The target was large ribosomal subunit protein uL18 from Francisella tularensis subsp. mediasiatica.

Target sequence: MDKKTARLSRSKRTRIKLRELGHTRLCVYRTPRHVYAQVISGDGSTVLVAASTVEKDVKAKCKYTGNVESAAIVGEIIADRCKEKGISQVAFDRSGYKYHGRVKALVEAAREHGLQF

Starting antibody Fv, numbered sequentially along its heavy (H:) and light (L:) chains: VH: QITLKESGPTLVKPTQTLTLTCTVSGFSLTDYSVHWIRQPPGKALEWLGVIWAGGVQLYNAAFMSRLTITKDNSKNQVVLTMNNMDPVDTATYYCARRRRGLRALDYWGQGTLVTVSS VL: DIQMTQSPSSLSASVGDRVTITCKASQDISNYLAWYQQKPGKAPKLLIYDASTRFTGVPDRFSGSGYGTDFTFTISSLQPEDIATYFCQQLFRYPYTFGQGTKLEIK

This is the structural model for those sequences.
């Protein structure tokens, strides 16, 4: 099973569990060049806030869009946008990625900037 | 009571490596980030970098080639290492903490003056 | 990097006076601005965060306002113990830059 297929399988099991609990969730995705964050309603129907390295503001701050630093900036921004919308607590859905590198940087930045998991 | 205290050498020769230790009390390094800031004599404060509660470091790009911040949560210590010191690096060095979600540095150490000269 | 410019660089005022210090950011930083007091020989002390929120234990005479690029710090009635240098800091984007400071003296 290649890495993408294994990741998707892991993320499916996590997403099913989170939907069963009804929690607002933070979902993280990454590609070789970019990292993305979404905060999704408990029923999964609505993206409440989003942030990614494809945004102009993030690109302007980053030397590279696919590194640990850019992931941290996305995490900071997603936490700020959640605060603006009154969202303080989420369940984390790492989408089948391991908790290290860019995923860890994004989530730890979000936590550092006040998003509660 | 919350305290941070910087310790290390007060005199360093040019090209040497500076190592400063920030010892904290009254809070856990697993819950708070620690930032390093310096103030050259008569000049503005300069933000050097941070180590977050979760262990991720970010550095000011102006210093990142020679700056390392590490910590030991069990010893309540955050360590700043700066290579290749130069007389322009003479400054008072501070560590300060940040509570999650607070957009400020709420407690600072008293600072330690480091002089870089021959 | 976001540049923070304070004015005035120094200020002399009498006890009881209203004191105003300004800080301008080189780009929009929302309300992500903190104000610090630094007395001679001591570490900075947090007074205001998020542009206008007083930190715990800070007297009511200290206040802040502003949004975007222009920020104001006010001491409503200057006290003798307020002799210090005052700094702003933006916490919008790394590196978290500081203003150059305003030295406040009592005349």
């Amino acid at each position: 099973m290649d890495k993408k297929t294994a990741r998707l399988s892991r993320s499916k099991r996590t997403r099913i569990k989170l939907r069963e609990l009804g929690h607002t969730r933070l979902c993280v995705y990454r590609t070789p060049r970019h990292v993305y964050a979404q905060v999704i309603s408990g029923d999964g129907s609505t993206v409440l806030v989003a942030a990614s390295t494809v945004e102009k503001d993030v690109k302007a701050k980053c030397k590279y869009t696919g590194n640990v630093e850019s992931a941290a900036i996305v995490g900071e921004i997603i936490a700020d946008r959640c605060k603006e919308k009154g969202i303080s607590q989420v369940a984390f859905d790492r989408s089948g990625y391991k908790y290290h590198g860019r995923v860890k940087a994004l989530v730890e930045a979000a936590r550092e900037h006040g998003l509660q998991f | 009571q919350i305290t941070l205290k910087e310790s290390g050498p007060t005199l360093v020769k040019p090209t040497q490596t500076l190592t400063l230790t920030c010892t904290v009390s009254g809070f856990s390094l697993t819950d708070y980030s620690v930032h390093w800031i310096r103030q050259p004599p008569g000049k503005a404060l300069e933000w050097l970098g941070v180590i977050w509660a979760g262990g991720v470091q970010l550095y000011n790009a102006a210093f990142m080639s020679r700056l390392t911040i590490t910590k030991d949560n069990s010893k309540n210590q955050v360590v700043l290492t700066m290579n290749n010191m130069d007389p322009v690096d003479t400054a008072t060095y501070y560590c300060a903490r940040r509570r999650r979600g607070l957009r400020a540095l709420d407690y600072w150490g008293q600072g330690t003056l480091v002089t870089v000269s021959s | 990097d976001i540049q923070m410019t304070q004015s005035p660089s120094s200020l002399s005022a009498s006890v009881g006076d209203r004191v105003t210090i300004t800080c301008k950011a080189s780009q929009d930083i929302s309300n992500y601005l903190a104000w610090y007091q630094q007395k001679p020989g001591k570490a900075p002390k947090l007074l205001i965060y998020d542009a206008s929120t007083r930190f715990t234990g800070v007297p009511d005479r200290f206040s802040g306002s502003g949004y975007g690029t222009d920020f104001t710090f006010t001491i409503s009635s200057l006290q003798p113990e307020d002799i210090a240098t005052y700094f702003c800091q933006q916490l919008f984007r790394y590196p978290y830059t500081f203003g150059q400071g305003t030295k406040l003296e009592i005349k």

All structures and binding effects described here were predicted computationally rather than measured.

## Round 1: H:G54E/H:G101D

Next to the starting design, the H:G54E/H:G101D variant was predicted to bind far worse. Both glycines had formed backbone hydrogen bonds, H:Gly54 in CDR-H2 with target Lys104 and H:Gly101 in CDR-H3 with the backbone of target Glu112. The variant could not be placed reliably. Acidic side chains may have been unwelcome near target Glu108 and Glu112, but neither swap was tested alone.

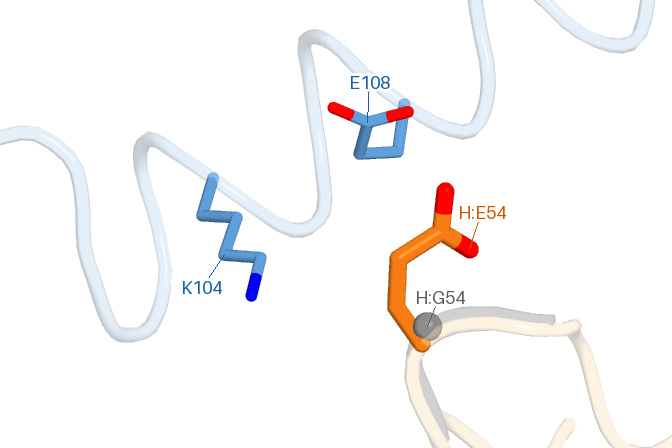
H:G54E near target Lys104 and Glu108, with the old binder laid onto the new pose (old side chain gray, new one orange, target residues blue). Throughout, dashed lines are the polar contacts of just the one model drawn; only those that persist from model to model count as bonds in the text.

## Round 2: L:F92H

The binder bearing L:F92H performed much like the starting design in the predictions. In CDR-L3, L:Phe92 had only grazed target Lys61 and Glu76, whereas histidine hydrogen-bonded to Lys61. Elsewhere, H:Arg103 gained a salt bridge to target Glu76 and L:Tyr32 stopped packing against target Asp80. These changes brought no net advantage, and the swap was not kept.

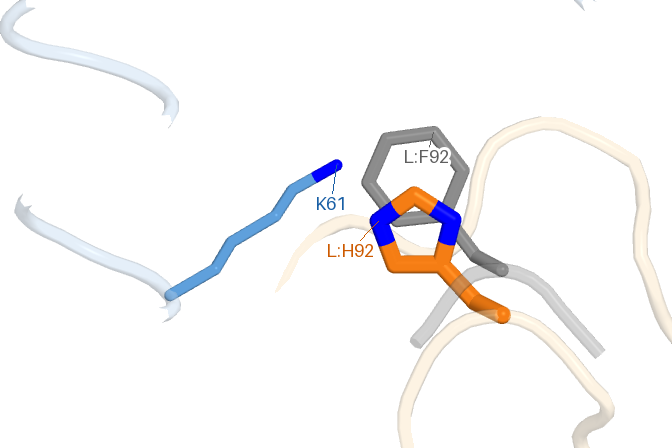
L:F92H beside target Lys61.

## Round 3: H:R103H

With H:R103H, predicted binding went down. H:Arg103 in CDR-H3 had formed a salt bridge with target Asp80, despite the nearby positive charge of target Lys83. The variant gave no dependable structure, but histidine, being shorter and mostly uncharged, probably could not sustain that bridge.

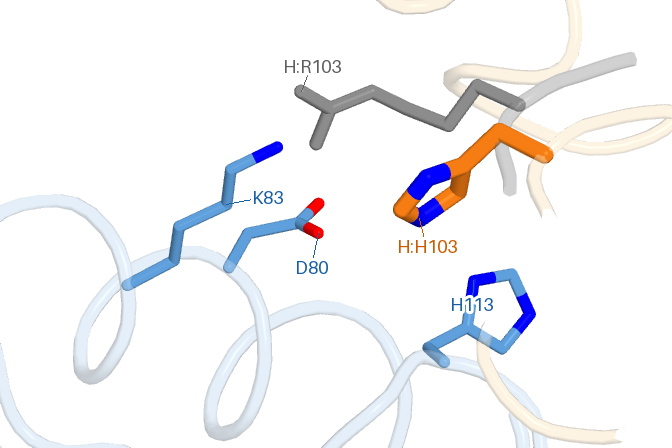
H:R103H with target Asp80, Lys83 and His113.

## Round 4: H:G101Q/L:R93K

Were the binder to take on H:G101Q/L:R93K, the predicted result would be a large loss of binding. H:Gly101 had bonded to the backbone of target Glu112, while L:Arg93 in CDR-L3 had rested against the similarly charged target Lys61. The variant's binding mode was uncertain. Since lysine preserved the charge, losing the glycine seemed the likelier cause, although the two were not separated.

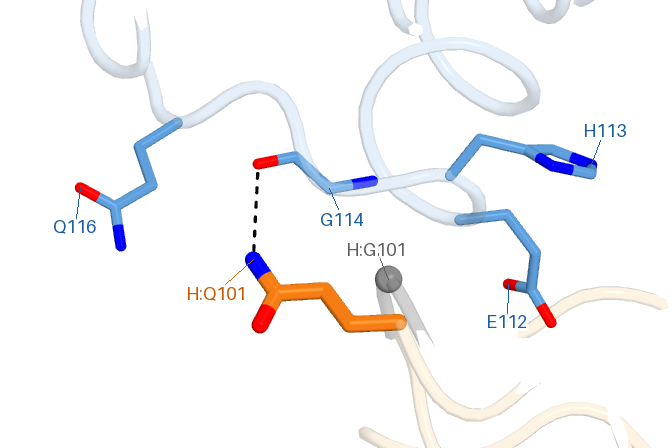
H:G101Q with target Glu112, His113, Gly114 and Gln116.

## Round 5: H:Q57K/L:Y94F

Compared with the starting design, still the best so far, the H:Q57K/L:Y94F variant was predicted to bind better. Neither glutamine nor lysine at H:57 in CDR-H2 made a lasting target contact. L:Tyr94 in CDR-L3 had brushed target Glu76 and His113, and the phenylalanine, which lacks its hydroxyl, had no consistent partner at this stage. The contacts did not explain the gain. Both swaps were carried forward.

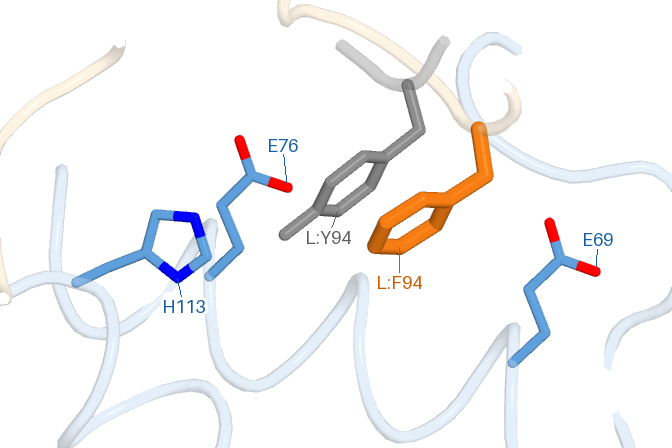
L:Y94F with target Glu69, Glu76 and His113.

## Round 6: H:W52L

The binder bearing H:W52L outperformed the best design so far in predicted binding. H:Trp52 in CDR-H2 had lain against target Ala72, Glu108, Ala109 and Glu112, and leucine retained only the two glutamates. Meanwhile, H:Val56 gained packing against target Ala105, and H:Arg98 replaced H:Arg100 against Glu112. The smaller side chain may have let its neighbors settle closer to this helix. The swap was kept.

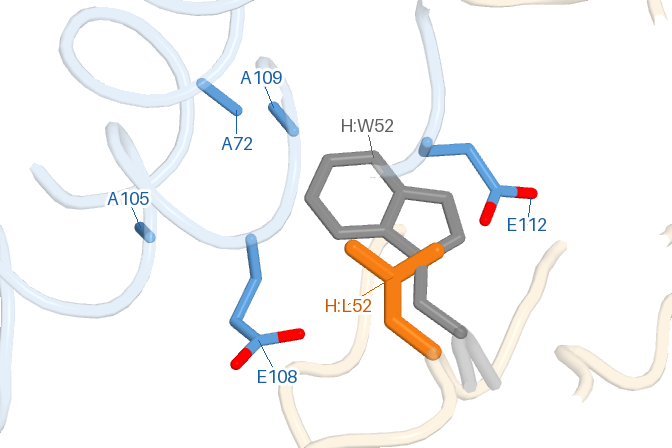
H:W52L among target Ala72, Ala105, Glu108, Ala109 and Glu112.

## Round 7: L:L91F

With L:L91F, computed binding stayed about the same. Leucine and phenylalanine at this CDR-L3 position both made only marginal contact with target His113, so the larger ring found little extra surface. A salt bridge appeared between L:Arg93 and target Glu76 without evident benefit, and leucine was retained.

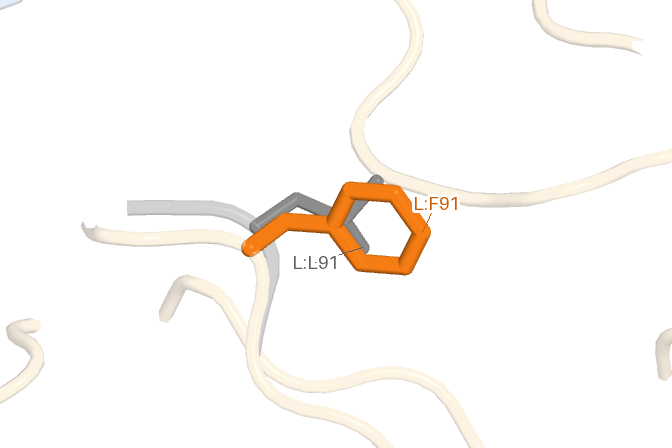
L:L91F, with no target residue near enough to be drawn.

## Round 8: L:P95D

Taking on L:P95D was predicted to improve binding. L:Pro95 in CDR-L3 had no persistent target contact, and aspartate only just reached target Lys61. Attraction to that lysine may have helped, as may freeing the loop from proline's backbone constraint, but so faint a contact did not settle the cause. The swap joined the best design so far.

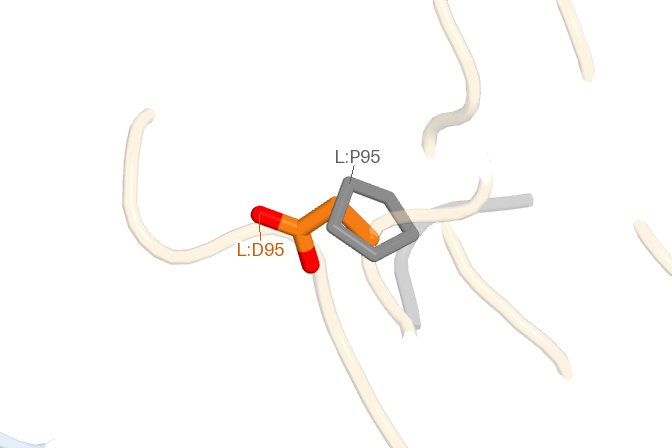
L:P95D, with no target residue within drawing range.

## Round 9: H:R98N

Next to the best design so far, the H:R98N variant was expected to bind about equally well. H:Arg98 in CDR-H3 had packed against target Glu112 and His113, forming a salt bridge with the first and a hydrogen bond with the second. Asparagine merely skimmed Glu112. The arginine's contacts thus appeared to contribute little, perhaps because the cost of desolvating its charge offset them. The swap was not adopted.

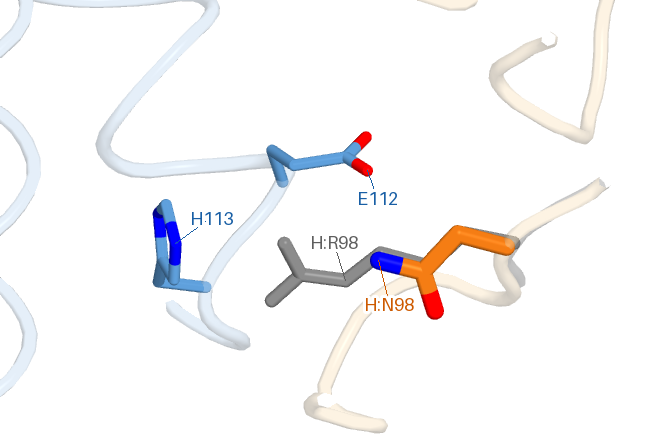
H:R98N beside target Glu112 and His113.

## Round 10: L:L91F

The binder bearing L:L91F, now alongside L:Asp95, underperformed the best design so far in the predictions. Contact with target His113 again stayed marginal. However, H:Arg98 lost its hydrogen bond to His113, H:Arg100 lost a salt bridge to target Glu108, and H:Arg103 traded packing against His113 for a bond to its backbone. A ring tolerated in round 7 apparently disturbed CDR-H3 in this altered background.

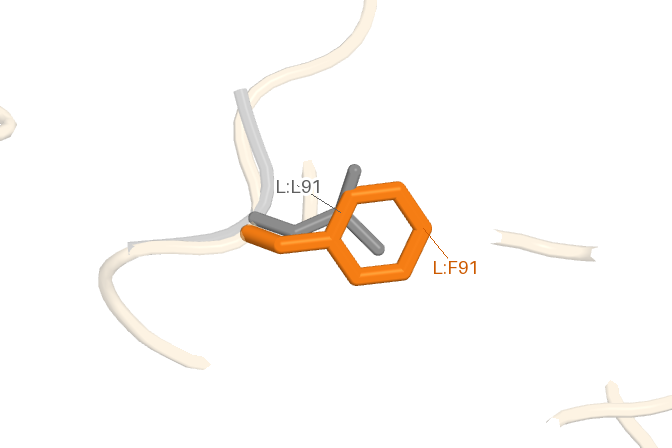
L:L91F, shown without target residues because none lay close enough.

## Round 11: L:R93Y

With L:R93Y, predicted binding fell steeply. In the best design so far, L:Arg93 now lay against target Glu76 and Ile77 and formed a salt bridge with Asp80. Tyrosine instead rested on target Lys61 and Ile73. The bridges from H:Arg98 to target Glu112 and from H:Arg100 to target Glu108 also disappeared, and a new one between L:Asp1 and target Lys63 did not compensate. A neutral ring probably suited this acidic patch less well than a long, positive side chain.

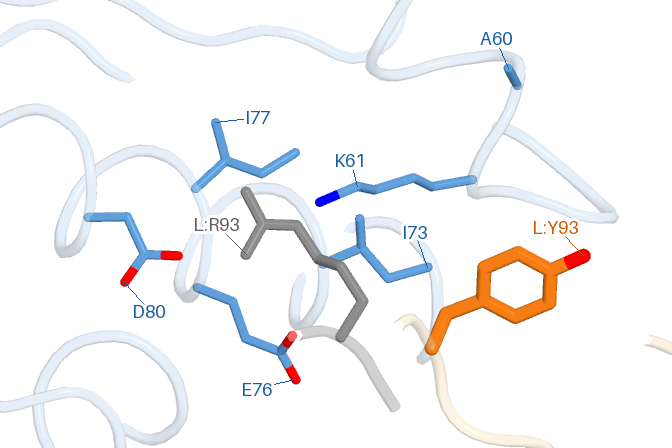
L:R93Y with target Lys61, Ile73, Glu76, Ile77 and Asp80.

## Round 12: H:S33Y

Had the binder taken on H:S33Y, the expected result would have been a large loss of binding. H:Ser33 in CDR-H1 had hydrogen-bonded to target Glu112, and no trustworthy complex emerged with tyrosine. Although tyrosine also carries a hydroxyl, its ring probably pushed that group too far out and crowded the target helix.

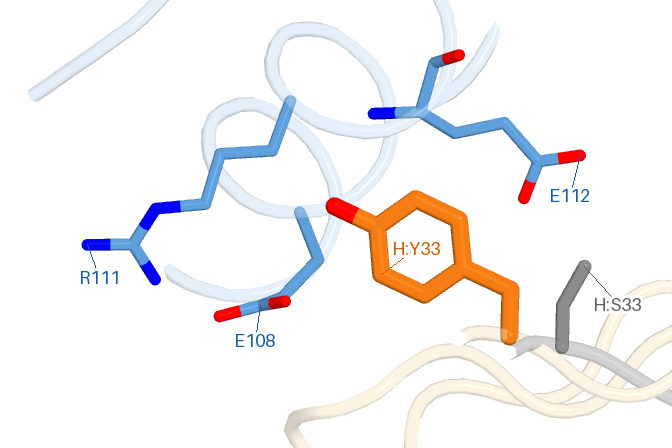
H:S33Y near target Glu108, Arg111 and Glu112.

## Round 13: L:F94L

Against the best design so far, the L:F94L variant probably had weaker predicted binding. By this stage L:Phe94 packed against target Glu69, Ala72 and Ile73, with a backbone hydrogen bond to Lys61. Leucine kept only the Glu69 packing, and its backbone bonded to target Glu76 instead. The broader ring may have covered the nonpolar patch at Ala72 and Ile73 more effectively, and phenylalanine stayed.

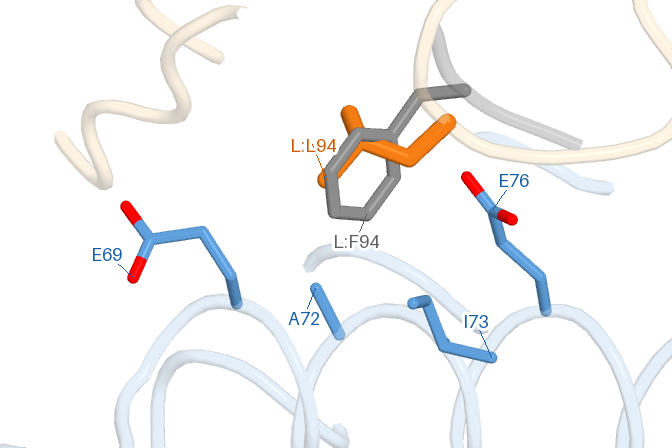
L:F94L with target Glu69, Ala72, Ile73 and Glu76.

## Round 14: H:L52Y/L:F94L

The binder bearing H:L52Y/L:F94L probably underperformed the best design so far in computed binding. H:Tyr52 added target Ala109 to the Glu108 and Glu112 contacts made by leucine. L:Leu94 gave up the phenylalanine's contacts in favor of target Glu76, and H:Arg103 lost its salt bridge to target Asp80. Since L:F94L alone had fared similarly, tyrosine offered no evident rescue, but could not be judged harmful in itself.

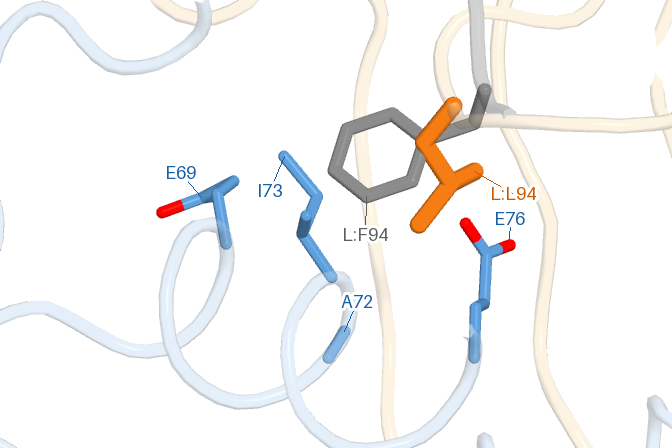
L:F94L in the double variant, near target Glu69, Ala72, Ile73 and Glu76.

## Round 15: H:R100N/H:G101L

With H:R100N/H:G101L, predicted binding dropped sharply. H:Arg100 had formed a salt bridge with target Glu108 and packed against Arg111 and Glu112. Asparagine lost the bridge, but still touched Glu112 and bonded to the backbone of Arg111. H:Leu101 kept the glycine's backbone bond to Glu112 and added packing against target Gly114. Either the lost charge or the added bulk in CDR-H3 could have been responsible, and preserving the backbone bond was evidently not enough.

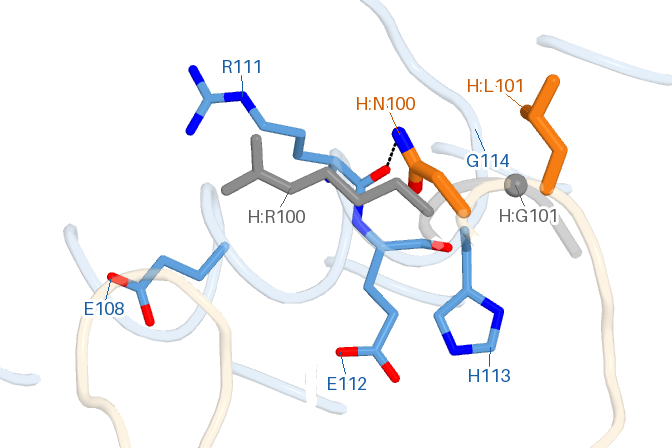
H:R100N/H:G101L with target Glu108, Arg111, Glu112, His113 and Gly114.

## Round 16: L:F92H

Were the best design so far to take on L:F92H, essentially no change in binding would be expected. L:Phe92 had lightly touched target Glu76 and Asp80, and histidine added only a faint contact with His113. H:Arg98 lost its hydrogen bond to His113, while new bonds involving backbone atoms formed elsewhere. As in round 2, the position seemed peripheral, and the swap was set aside.

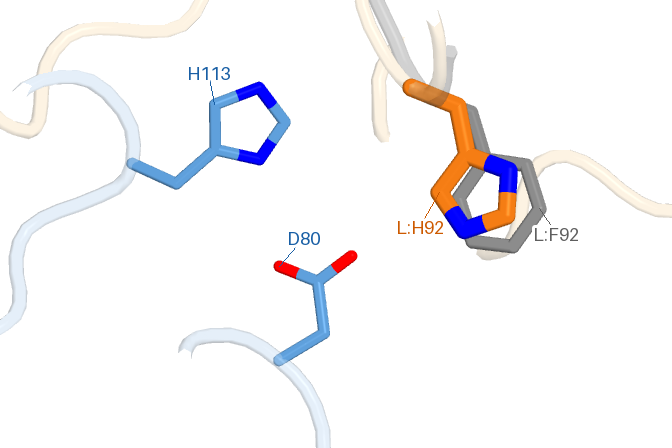
L:F92H beside target Asp80 and His113.

## The final design

The best design overall came from round 8 and carried H:W52L/H:Q57K/L:Y94F/L:P95D. It was predicted to bind far better than the starting design, with a confidently modeled interface.

Final sequence: VH: QITLKESGPTLVKPTQTLTLTCTVSGFSLTDYSVHWIRQPPGKALEWLGVILAGGVKLYNAAFMSRLTITKDNSKNQVVLTMNNMDPVDTATYYCARRRRGLRALDYWGQGTLVTVSS VL: DIQMTQSPSSLSASVGDRVTITCKASQDISNYLAWYQQKPGKAPKLLIYDASTRFTGVPDRFSGSGYGTDFTFTISSLQPEDIATYFCQQLFRFDYTFGQGTKLEIK

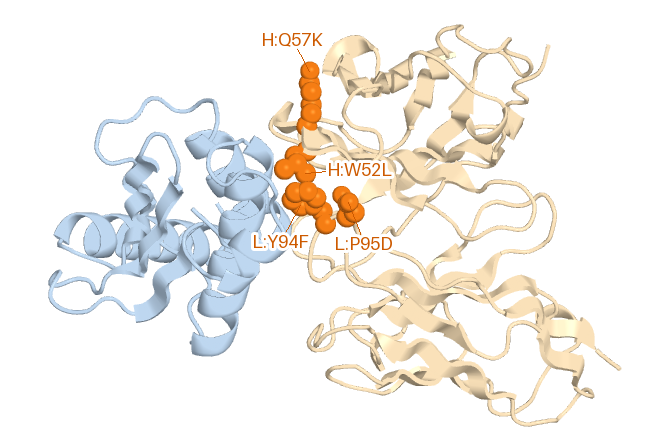
The whole final complex, with the target pale blue, the binder pale orange and the side chains that differ from the start as orange spheres.

The predictions favored a binder that met the target's acidic helices with long, positive side chains. L:Arg93 and H:Arg103 both paired with target Asp80, and replacing them with tyrosine and histidine, respectively, weakened predicted binding. H:Arg100 paired with target Glu108, although its contribution was never isolated. Not every salt bridge mattered, since H:Arg98 could become asparagine with little effect.

Along the target helix from Lys104 to His113, the predictions favored small residues making close hydrogen bonds, namely H:Ser33, H:Gly54 and H:Gly101, with the evidence for the glycines coming only from double swaps. Medium-sized nonpolar residues supplied the packing, with leucine preferred to tryptophan at H:52, alongside H:Val56 and H:Leu58. In the light chain, phenylalanine at L:94 probably suited target Ala72 and Ile73 better than leucine, and aspartate was preferred to proline at L:95. On these predictions, the changes to avoid were bulk at H:33, larger residues in place of the interface glycines, a ring at L:91 once L:Asp95 was present, and loss of the positive charges facing target Asp80.